Design review of a minibinder against ribosomal protein L6

The target is 50S ribosomal protein L6 from the PVC group, possibly a single domain of it.

Target sequence: MTSIEGVGFKAAVQGTNLNLSLGFSHPILFPIPKDIKITVADQTKITIQGADKKVVGQVAADIRRYYPPEPYKGKGVRYAGEQIRRKEGKTVQ

Starting binder sequence: MSAAEANYIRALLQNYTGLARDYDEIVRRRPGRRELRRFIIVLRGFYRLLDRFIREQQESIDPAILRRLIRSRRDVRRWIRRLERYYRRYFQ

This is the structural model for those sequences.
């Protein structure tokens, strides 16, 4: 199970597609692979579940690729496991 | 061809159609730096999905559909190359 979260975009499951509103005149359709379940909370929190961890990871990476984090950590899609959002001057502990 | 595969192909072709229209519009006008970068990123993301689907399914896809998908992949790659040259020239 992998969770990703976006800022500055919206997502919704519609039938067999994840509908991504990326700021263009039309949504981008992300077809959901067989044996993968995608759920969305608050139009920004995407949870991807499936038996094959490689496919789950690939789907997460593909979605993030549509809107990767911007240089200043503003808008973009991040993995939930990336919650280490240290500001400048991160001290290794 | 399964219903799942048909739905996947339908989504890819629908995305292609929308992105082709967006490409034509952006080529006609002078996009800002961020708008152009964002569009190139989306084209690259779509290219990756399209390319992977073709490579993984080319032995099982109806030949007419496969030819259409291959043509779409070529078009998207050409759009990316042109826009990246523009980006480097005017925003580097």
């Amino acid at each position: 199970m992998t969770s990703i979260e976006g800022v500055g975009f919206k997502a919704a499951v519609q039938g067999t597609n994840l509908n991504l509103s990326l700021g263009f005149s039309h949504p981008i359709l992300f077809p959901i692979p067989k044996d993968i379940k995608i759920t969305v909370a608050d139009q920004t929190k995407i949870t991807i579940q499936g038996a094959d961890k490689k496919v789950v990871g690939q789907v997460a990476a593909d979605i993030r690729r549509y809107y990767p984090p911007e240089p200043y950590k503003g808008k973009g899609v991040r993995y939930a496991g990336e919650q280490i959002r240290r500001k400048e001057g991160k001290t290794v502990q | 061809m399964s219903a799942a595969e048909a739905n996947y192909i339908r989504a890819l072709l629908q995305n292609y159609t929308g992105l082709a229209r967006d490409y034509d519009e952006i080529v006609r006008r002078r996009p800002g730096r961020r708008e152009l970068r964002r569009f190139i990123i989306v084209l690259r993301g779509f290219y990756r999905l399209l390319d992977r689907f073709i490579r993984e399914q080319q032995e099982s896809i109806d030949p007419a559909i496969l030819r259409r998908l291959i043509r779409s992949r070529r078009d998207v790659r050409r759009w990316i190359r042109r826009l990246e040259r523009y980006y480097r020239r005017y925003f580097q």

Nothing here rests on measurement; every structure and every effect on binding is a prediction.

The first variant combines G18Q, D22T, F46L and L49R. In silico, its affinity falls far below that of the starting design, the initial template, and no reliable pose emerges. In the template's first helix, the Gly18 backbone hydrogen-bonds to target His26, and Asp22 to target Ser25 and His26. In the second, Phe46 only grazes target Tyr66, while Leu49 packs against target Phe30, Asp62 and Tyr66. Arginine may suit that largely aromatic patch poorly, though any of the edits could be responsible.

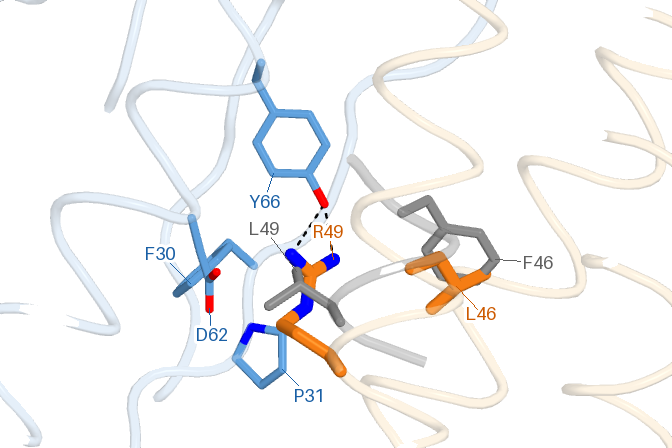
L49R and F46L near target Phe30, Asp62 and Tyr66, with old side chains gray, new ones orange and target residues blue. Dashes in these pictures mark polar contacts in a single prediction; the text counts only contacts that most of the models share.

Next come V42A, F46I and L49Y, and this variant's predicted hold on the target is looser than the template's. Binder Val42 packs against target Phe24, Ile28 and Tyr66, whereas alanine reaches only Phe24. Ile46 makes just glancing contact. Tyr49 adds a hydrogen bond to target Asp62 but gives up Tyr66. The new bond apparently cannot pay for the thinner hydrophobic packing.

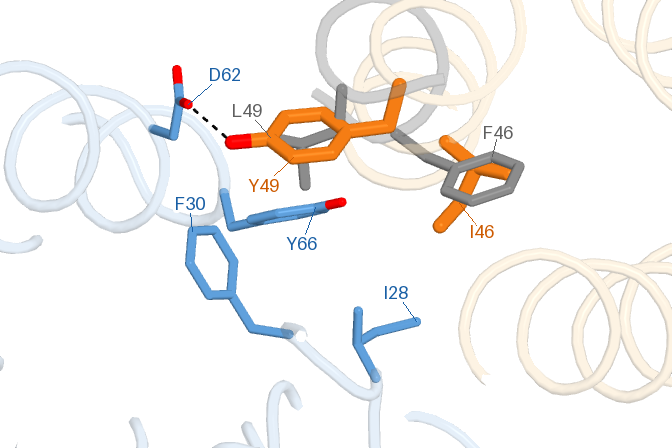
L49Y and F46I with target Ile28, Phe30, Asp62 and Tyr66.

A variant with A4E, Y8F and R21E is predicted to bind better than the template. All three edits lie in the first helix, where Ala4 and Arg21 have no lasting target contact. Glu4 now packs on target Lys34 and hydrogen-bonds to its backbone, and Glu21 packs and hydrogen-bonds with target His26. Phe8 keeps the tyrosine's contact with target Pro31 and adds Pro33, a natural pairing, since aromatic faces stack well on proline rings. The edits share the credit, and this variant becomes the template.

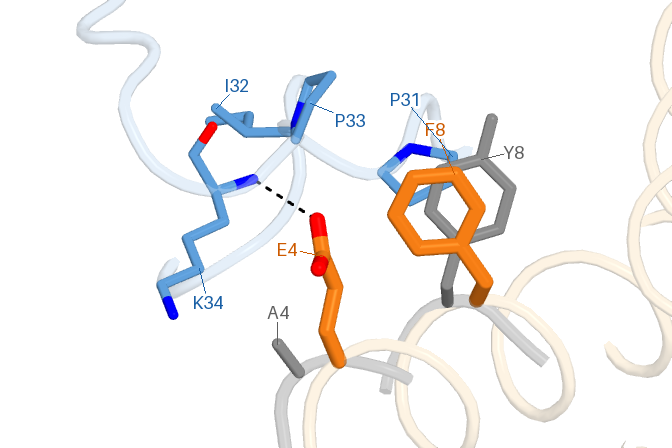
Y8F and A4E along target Pro31, Ile32, Pro33 and Lys34.

Together, N15L, G18L and R48D are predicted to weaken binding greatly, leaving no dependable pose. The template's Asn15 packs on target Ile28 and Leu29 and hydrogen-bonds to the Leu29 backbone, which a leucine side chain cannot do. Leu18 may also crowd the close approach to target His26. Asp48 would remove the charge repulsion between binder Arg48 and target Arg65, but any benefit is hidden.

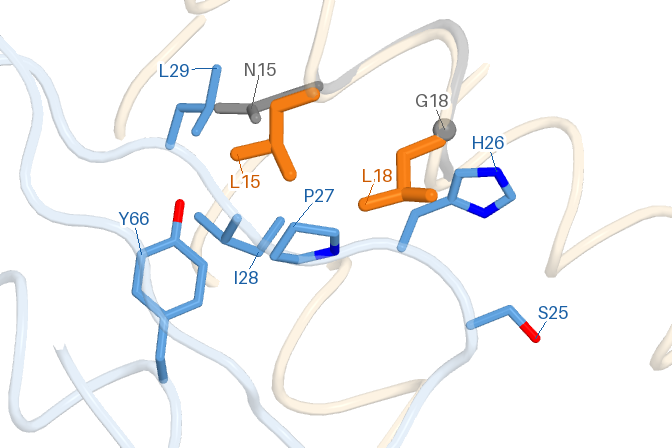
N15L and G18L, laid onto the template's pose, near target His26, Ile28 and Leu29.

For F8I, L19D, R38Q and R48H, the predicted call is sharply reduced binding. Ile8 retains target Pro31 but loses Pro33, and Asp19 abandons the leucine's packing on target Ile28. Gln38 keeps only target Phe24, dropping the arginine's contact with Tyr67 and its hydrogen bonds to the Leu22 and Tyr66 backbones. His48 still rests on target Arg65. The binder's Gly18 hydrogen bond also disappears, so the damage seems widely spread.

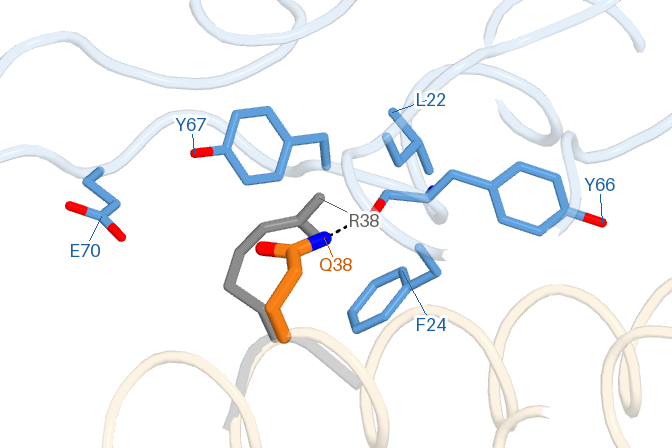
R38Q among target Leu22, Phe24, Tyr66 and Tyr67.

With F8N, A11V, R48Y and R52F in place, modelled binding is weaker than for the template. Val11 adds target Leu29 to the alanine's Pro31 contact, and Tyr48 packs on target Arg65 without repelling it. However, Asn8 misses target Pro33, and Phe52 forfeits both the arginine's salt bridge to target Asp62 and its packing on Gln58. Those losses plausibly outweigh the gains.

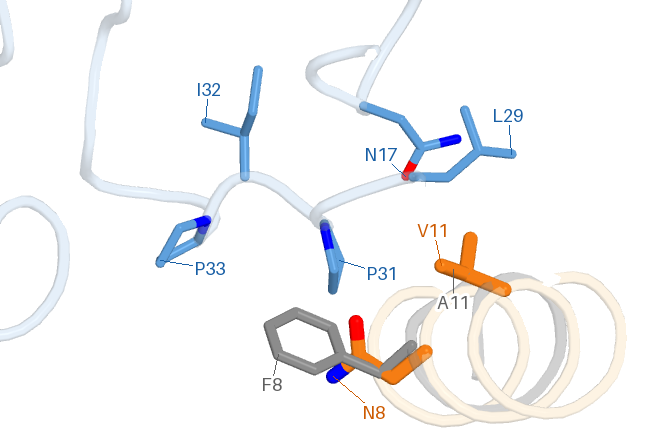
A11V and F8N beside target Leu29, Pro31 and Pro33.

The next variant carries N15D, E25D, R38E and G45A, and its computed affinity improves over the template's. Ala45 packs on target Arg65 and Tyr66, which glycine hardly reaches, and binder Phe46 now settles against Tyr66 too. Alanine also generally stabilizes a helix better than glycine. Asp15 preserves the asparagine's contacts, while Asp25 loses a hydrogen bond to target Ser25. Glu38 keeps target Phe24 and trades the arginine's other contacts for Pro68, and binder Arg34 lets go of target Tyr67 and Glu70. Better packing may offset the lost polar contacts. All four edits pass into the new template.

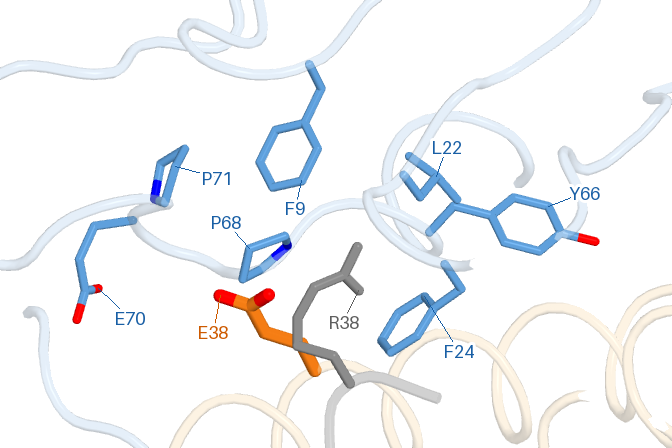
R38E with target Leu22, Phe24, Tyr66 and Pro68.

Judged against this template, a variant with D22P, R37M and L49A has a far looser predicted hold, with no credible pose. Proline removes the hydrogen bond from binder Asp22 to target His26 and probably distorts the first helix. Alanine is likely too short to replace Leu49 against target Phe30. Binder Arg37 merely brushes target Pro69, making its replacement the least obvious cause.

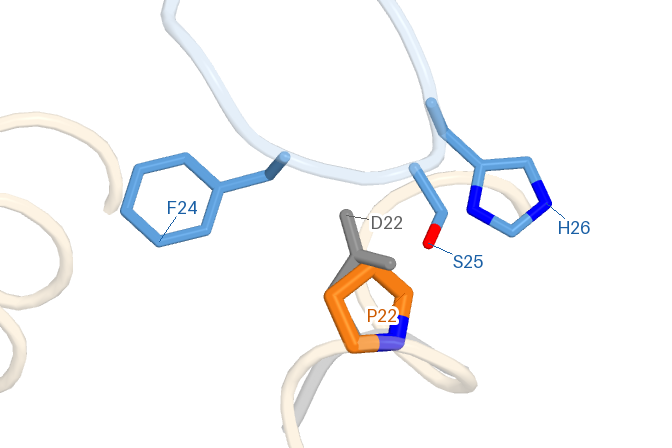
D22P, laid onto the template's pose, beside target Phe24, Ser25 and His26.

Relative to the template, the combination of E21A, R44Y and L49W is expected to bind far worse, and its placement is uncertain. Ala21 cannot reproduce the glutamate's hydrogen bond to target His26, and tryptophan may not fit where Leu49 meets target Phe30. Binder Arg44 has no persistent target contact to lose.

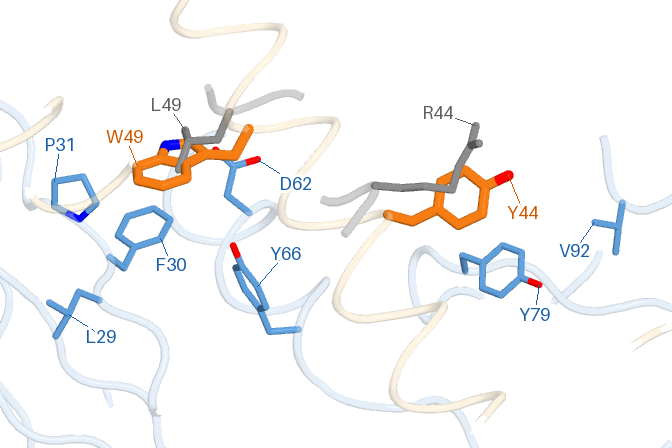
L49W and R44Y with target Phe30, Asp62, Tyr66 and Tyr79.

The edits F8A, R34A, I41V and R44G greatly weaken predicted binding. The binder shifts, and Ala8 leaves target Pro31 and Pro33, only skimming His26. Val41 keeps the isoleucine's contact with target Pro68, while binder positions 34 and 44 hold no steady contact before or after. Losing the aromatic ring is the likeliest cause, though Gly44 could also loosen the second helix.

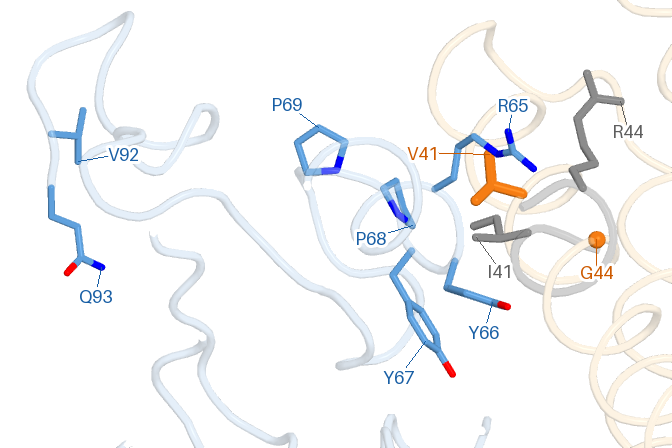
I41V and R44G near target Arg65, Tyr66, Pro68 and Pro69.

Turning to N7R, F8A and E56R, the prediction is much reduced binding and no trustworthy pose. The template's Asn7 hydrogen-bonds to target Thr16, and its Glu56 has no stable target partner. F8A again strips the ring from target Pro31 and Pro33. Its presence in another large decline strengthens the case for Phe8, without isolating it.

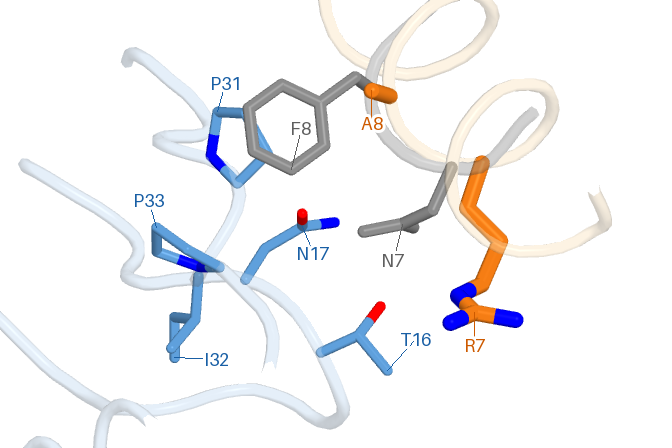
F8A and N7R, laid onto the template's pose, near target Thr16, Pro31 and Pro33.

With E4I, E35K, E38T and R44F, binding is expected to be weaker than for the template. The pose moves. Ile4 still packs on target Lys34 but loses the backbone hydrogen bond, and Thr38 keeps target Phe24 but not Pro68. Lys35 turns a faint contact with Phe24 into packing, while Phe44 only grazes target Tyr79, Ala80 and Ile84. These additions seem a poor exchange for what the glutamates at 4 and 38 provide.

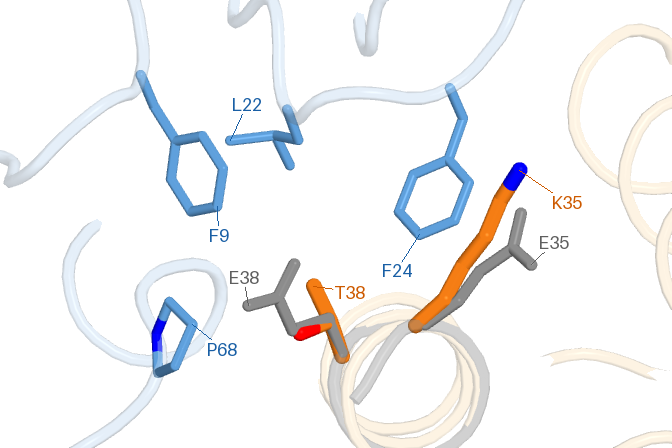
E38T and E35K near target Phe24 and Pro68, with the old binder laid onto the new pose.

In silico, affinity of the N7F, R37K, F39L and F46Y variant declines relative to the template. Phe7 replaces a hydrogen bond to target Thr16 with packing, Lys37 loses a marginal contact with target Pro69, and Leu39 stays on target Phe24. Tyr46 scarcely meets target Tyr66, where phenylalanine packs, and binder Val42 loses target Leu22. Several small losses may be adding up.

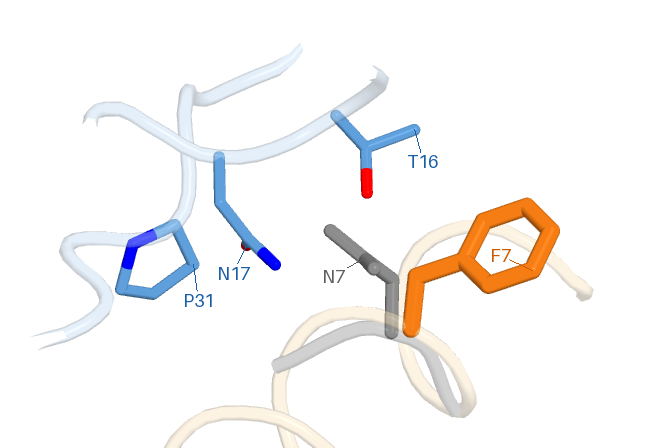
N7F beside target Thr16, Asn17 and Pro31.

F39Y, A45N and F46V give a looser modelled hold than the template's. All three positions keep their target partners: Phe24 for Tyr39, Arg65 and Tyr66 for Asn45, and Tyr66 for Val46. Asn45 even adds a hydrogen bond to the Arg65 backbone. Binder Leu19 does lose target Ile28, but the contacts do not clearly explain the decline.

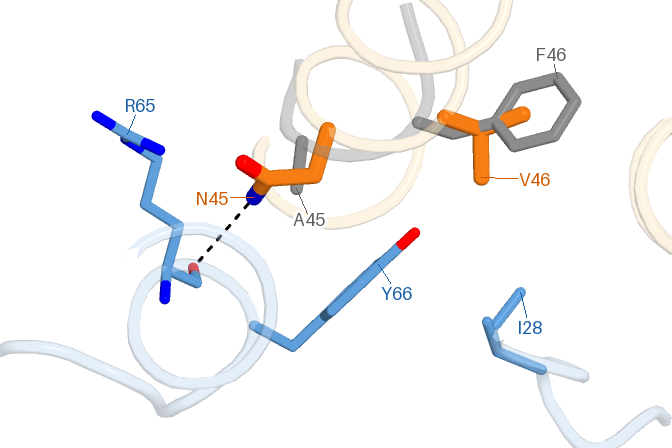
A45N and F46V with target Ile28, Arg65 and Tyr66.

A variant bearing A11L, D22H, R44I and A45V is predicted to bind far worse than the template, and has no well-defined pose. Binder Ala11 sits against target Pro31, and Ala45 against target Arg65 and Tyr66, so larger side chains may hold the helices off the surface. His22 also replaces the carboxylate that bonds to target His26. Position 44 has no steady contact at stake.

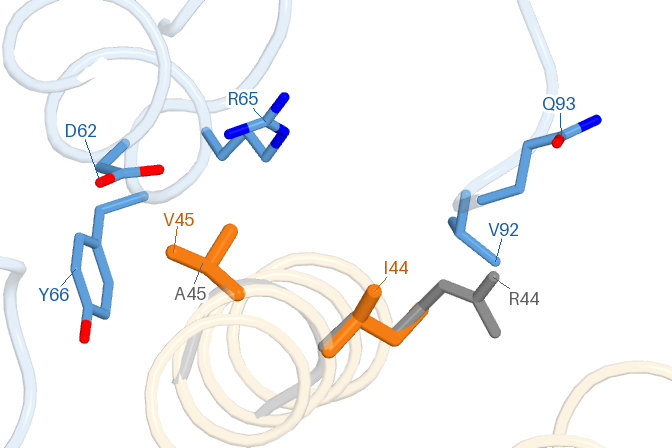
A45V and R44I, laid onto the template's pose, near target Asp62, Arg65 and Tyr66.

E21H, D22A, F39I and R48W are predicted to weaken binding severely, with no convincing pose. This variant removes both acidic partners of target His26, a plausible cause. It also alters the side chains packed on target Phe24 and Arg65, so the blame cannot be narrowed.

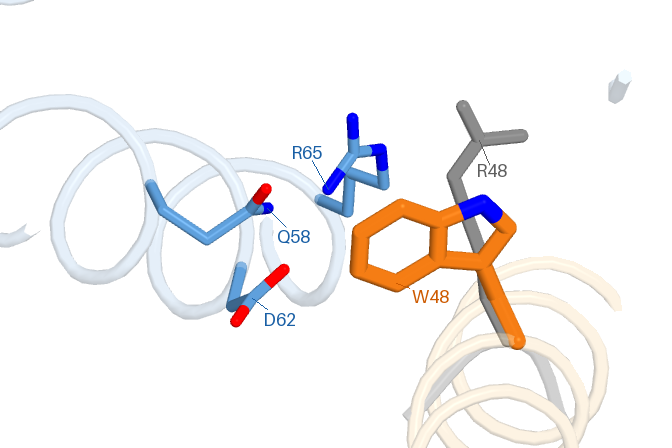
R48W, laid onto the template's pose, beside target Gln58, Asp62 and Arg65.

For the reversions D15N, E38R and A45G, the computed verdict is reduced binding. Asn15 matches the aspartate's contacts. Arg38 leaves target Pro68 and regains Tyr67 and the Leu22 backbone bond, and binder Arg34 recovers its links to target Tyr67 and Glu70. Yet Gly45 loses its packing on target Arg65 and Tyr66, and binder Phe46 comes off Tyr66. Since Asp25 remains, the earlier gain appears to depend on at least one of the reverted edits.

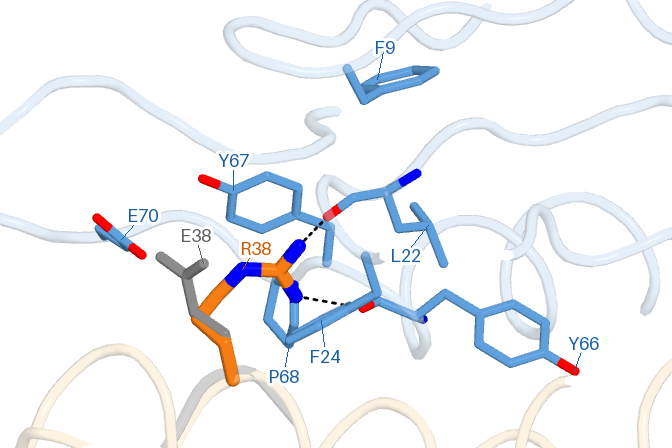
E38R among target Leu22, Phe24, Tyr67 and Pro68.

With D15N, E38A, I41T and R48T in place, predicted binding is weaker than for the template. Asn15 again keeps the same contacts, and Ala38 retains target Phe24 but loses Pro68. Thr41 still meets Pro68, though with a smaller, more polar side chain, and Thr48 packs on target Arg65 without charge repulsion. Poorer coverage of Pro68 may matter, as may the loss of two acidic groups.

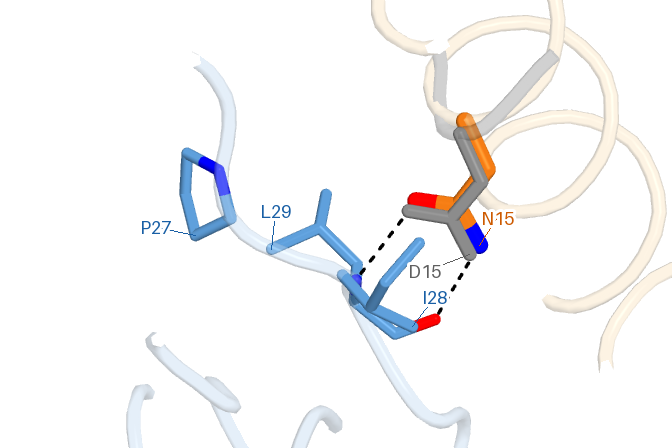
D15N beside target Pro27, Ile28 and Leu29.

The best design overall is therefore the standing template, which carries A4E, Y8F, N15D, R21E, E25D, R38E and G45A. It has a confidently modelled interface and is predicted to bind far better than the starting design.

Final binder sequence: MSAEEANFIRALLQDYTGLAEDYDDIVRRRPGRRELREFIIVLRAFYRLLDRFIREQQESIDPAILRRLIRSRRDVRRWIRRLERYYRRYFQ

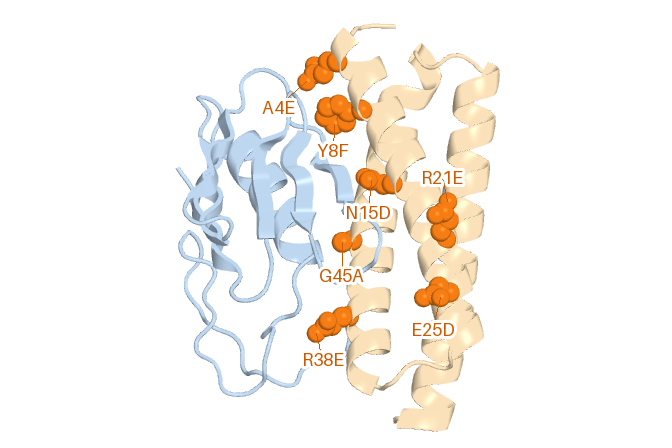
The whole final complex, with the target pale blue, the binder pale orange and side chains that differ from the start as orange spheres.

Because the edits come in groups, the preferences at single positions are inferences. On the binder's first helix, the predictions favor an aromatic Phe8 over target Pro31 and Pro33, Glu4 at target Lys34, and Asp15 bonded to the target Leu29 backbone. They also favor hydrophobic Leu19 on target Ile28, and Gly18 with acidic Glu21 and Asp22 around target His26.

On the second helix, they favor close, mostly nonpolar packing: Glu38 and Phe39 on target Phe24, Glu38 and Ile41 on target Pro68, Val42, a small Ala45 and Phe46 around target Tyr66, and Leu49 on target Phe30. Binder Arg52 supplies the salt bridge to target Asp62.

The predictions discourage removing the aromatic ring at binder position 8, enlarging 18, going beyond alanine at 45, or replacing Asp22 or Leu49. No variant that replaces binder Arg48 improves, despite its like-charge pairing with target Arg65. Here, an extra hydrogen bond or a relieved repulsion does not appear worth the loss of snug packing.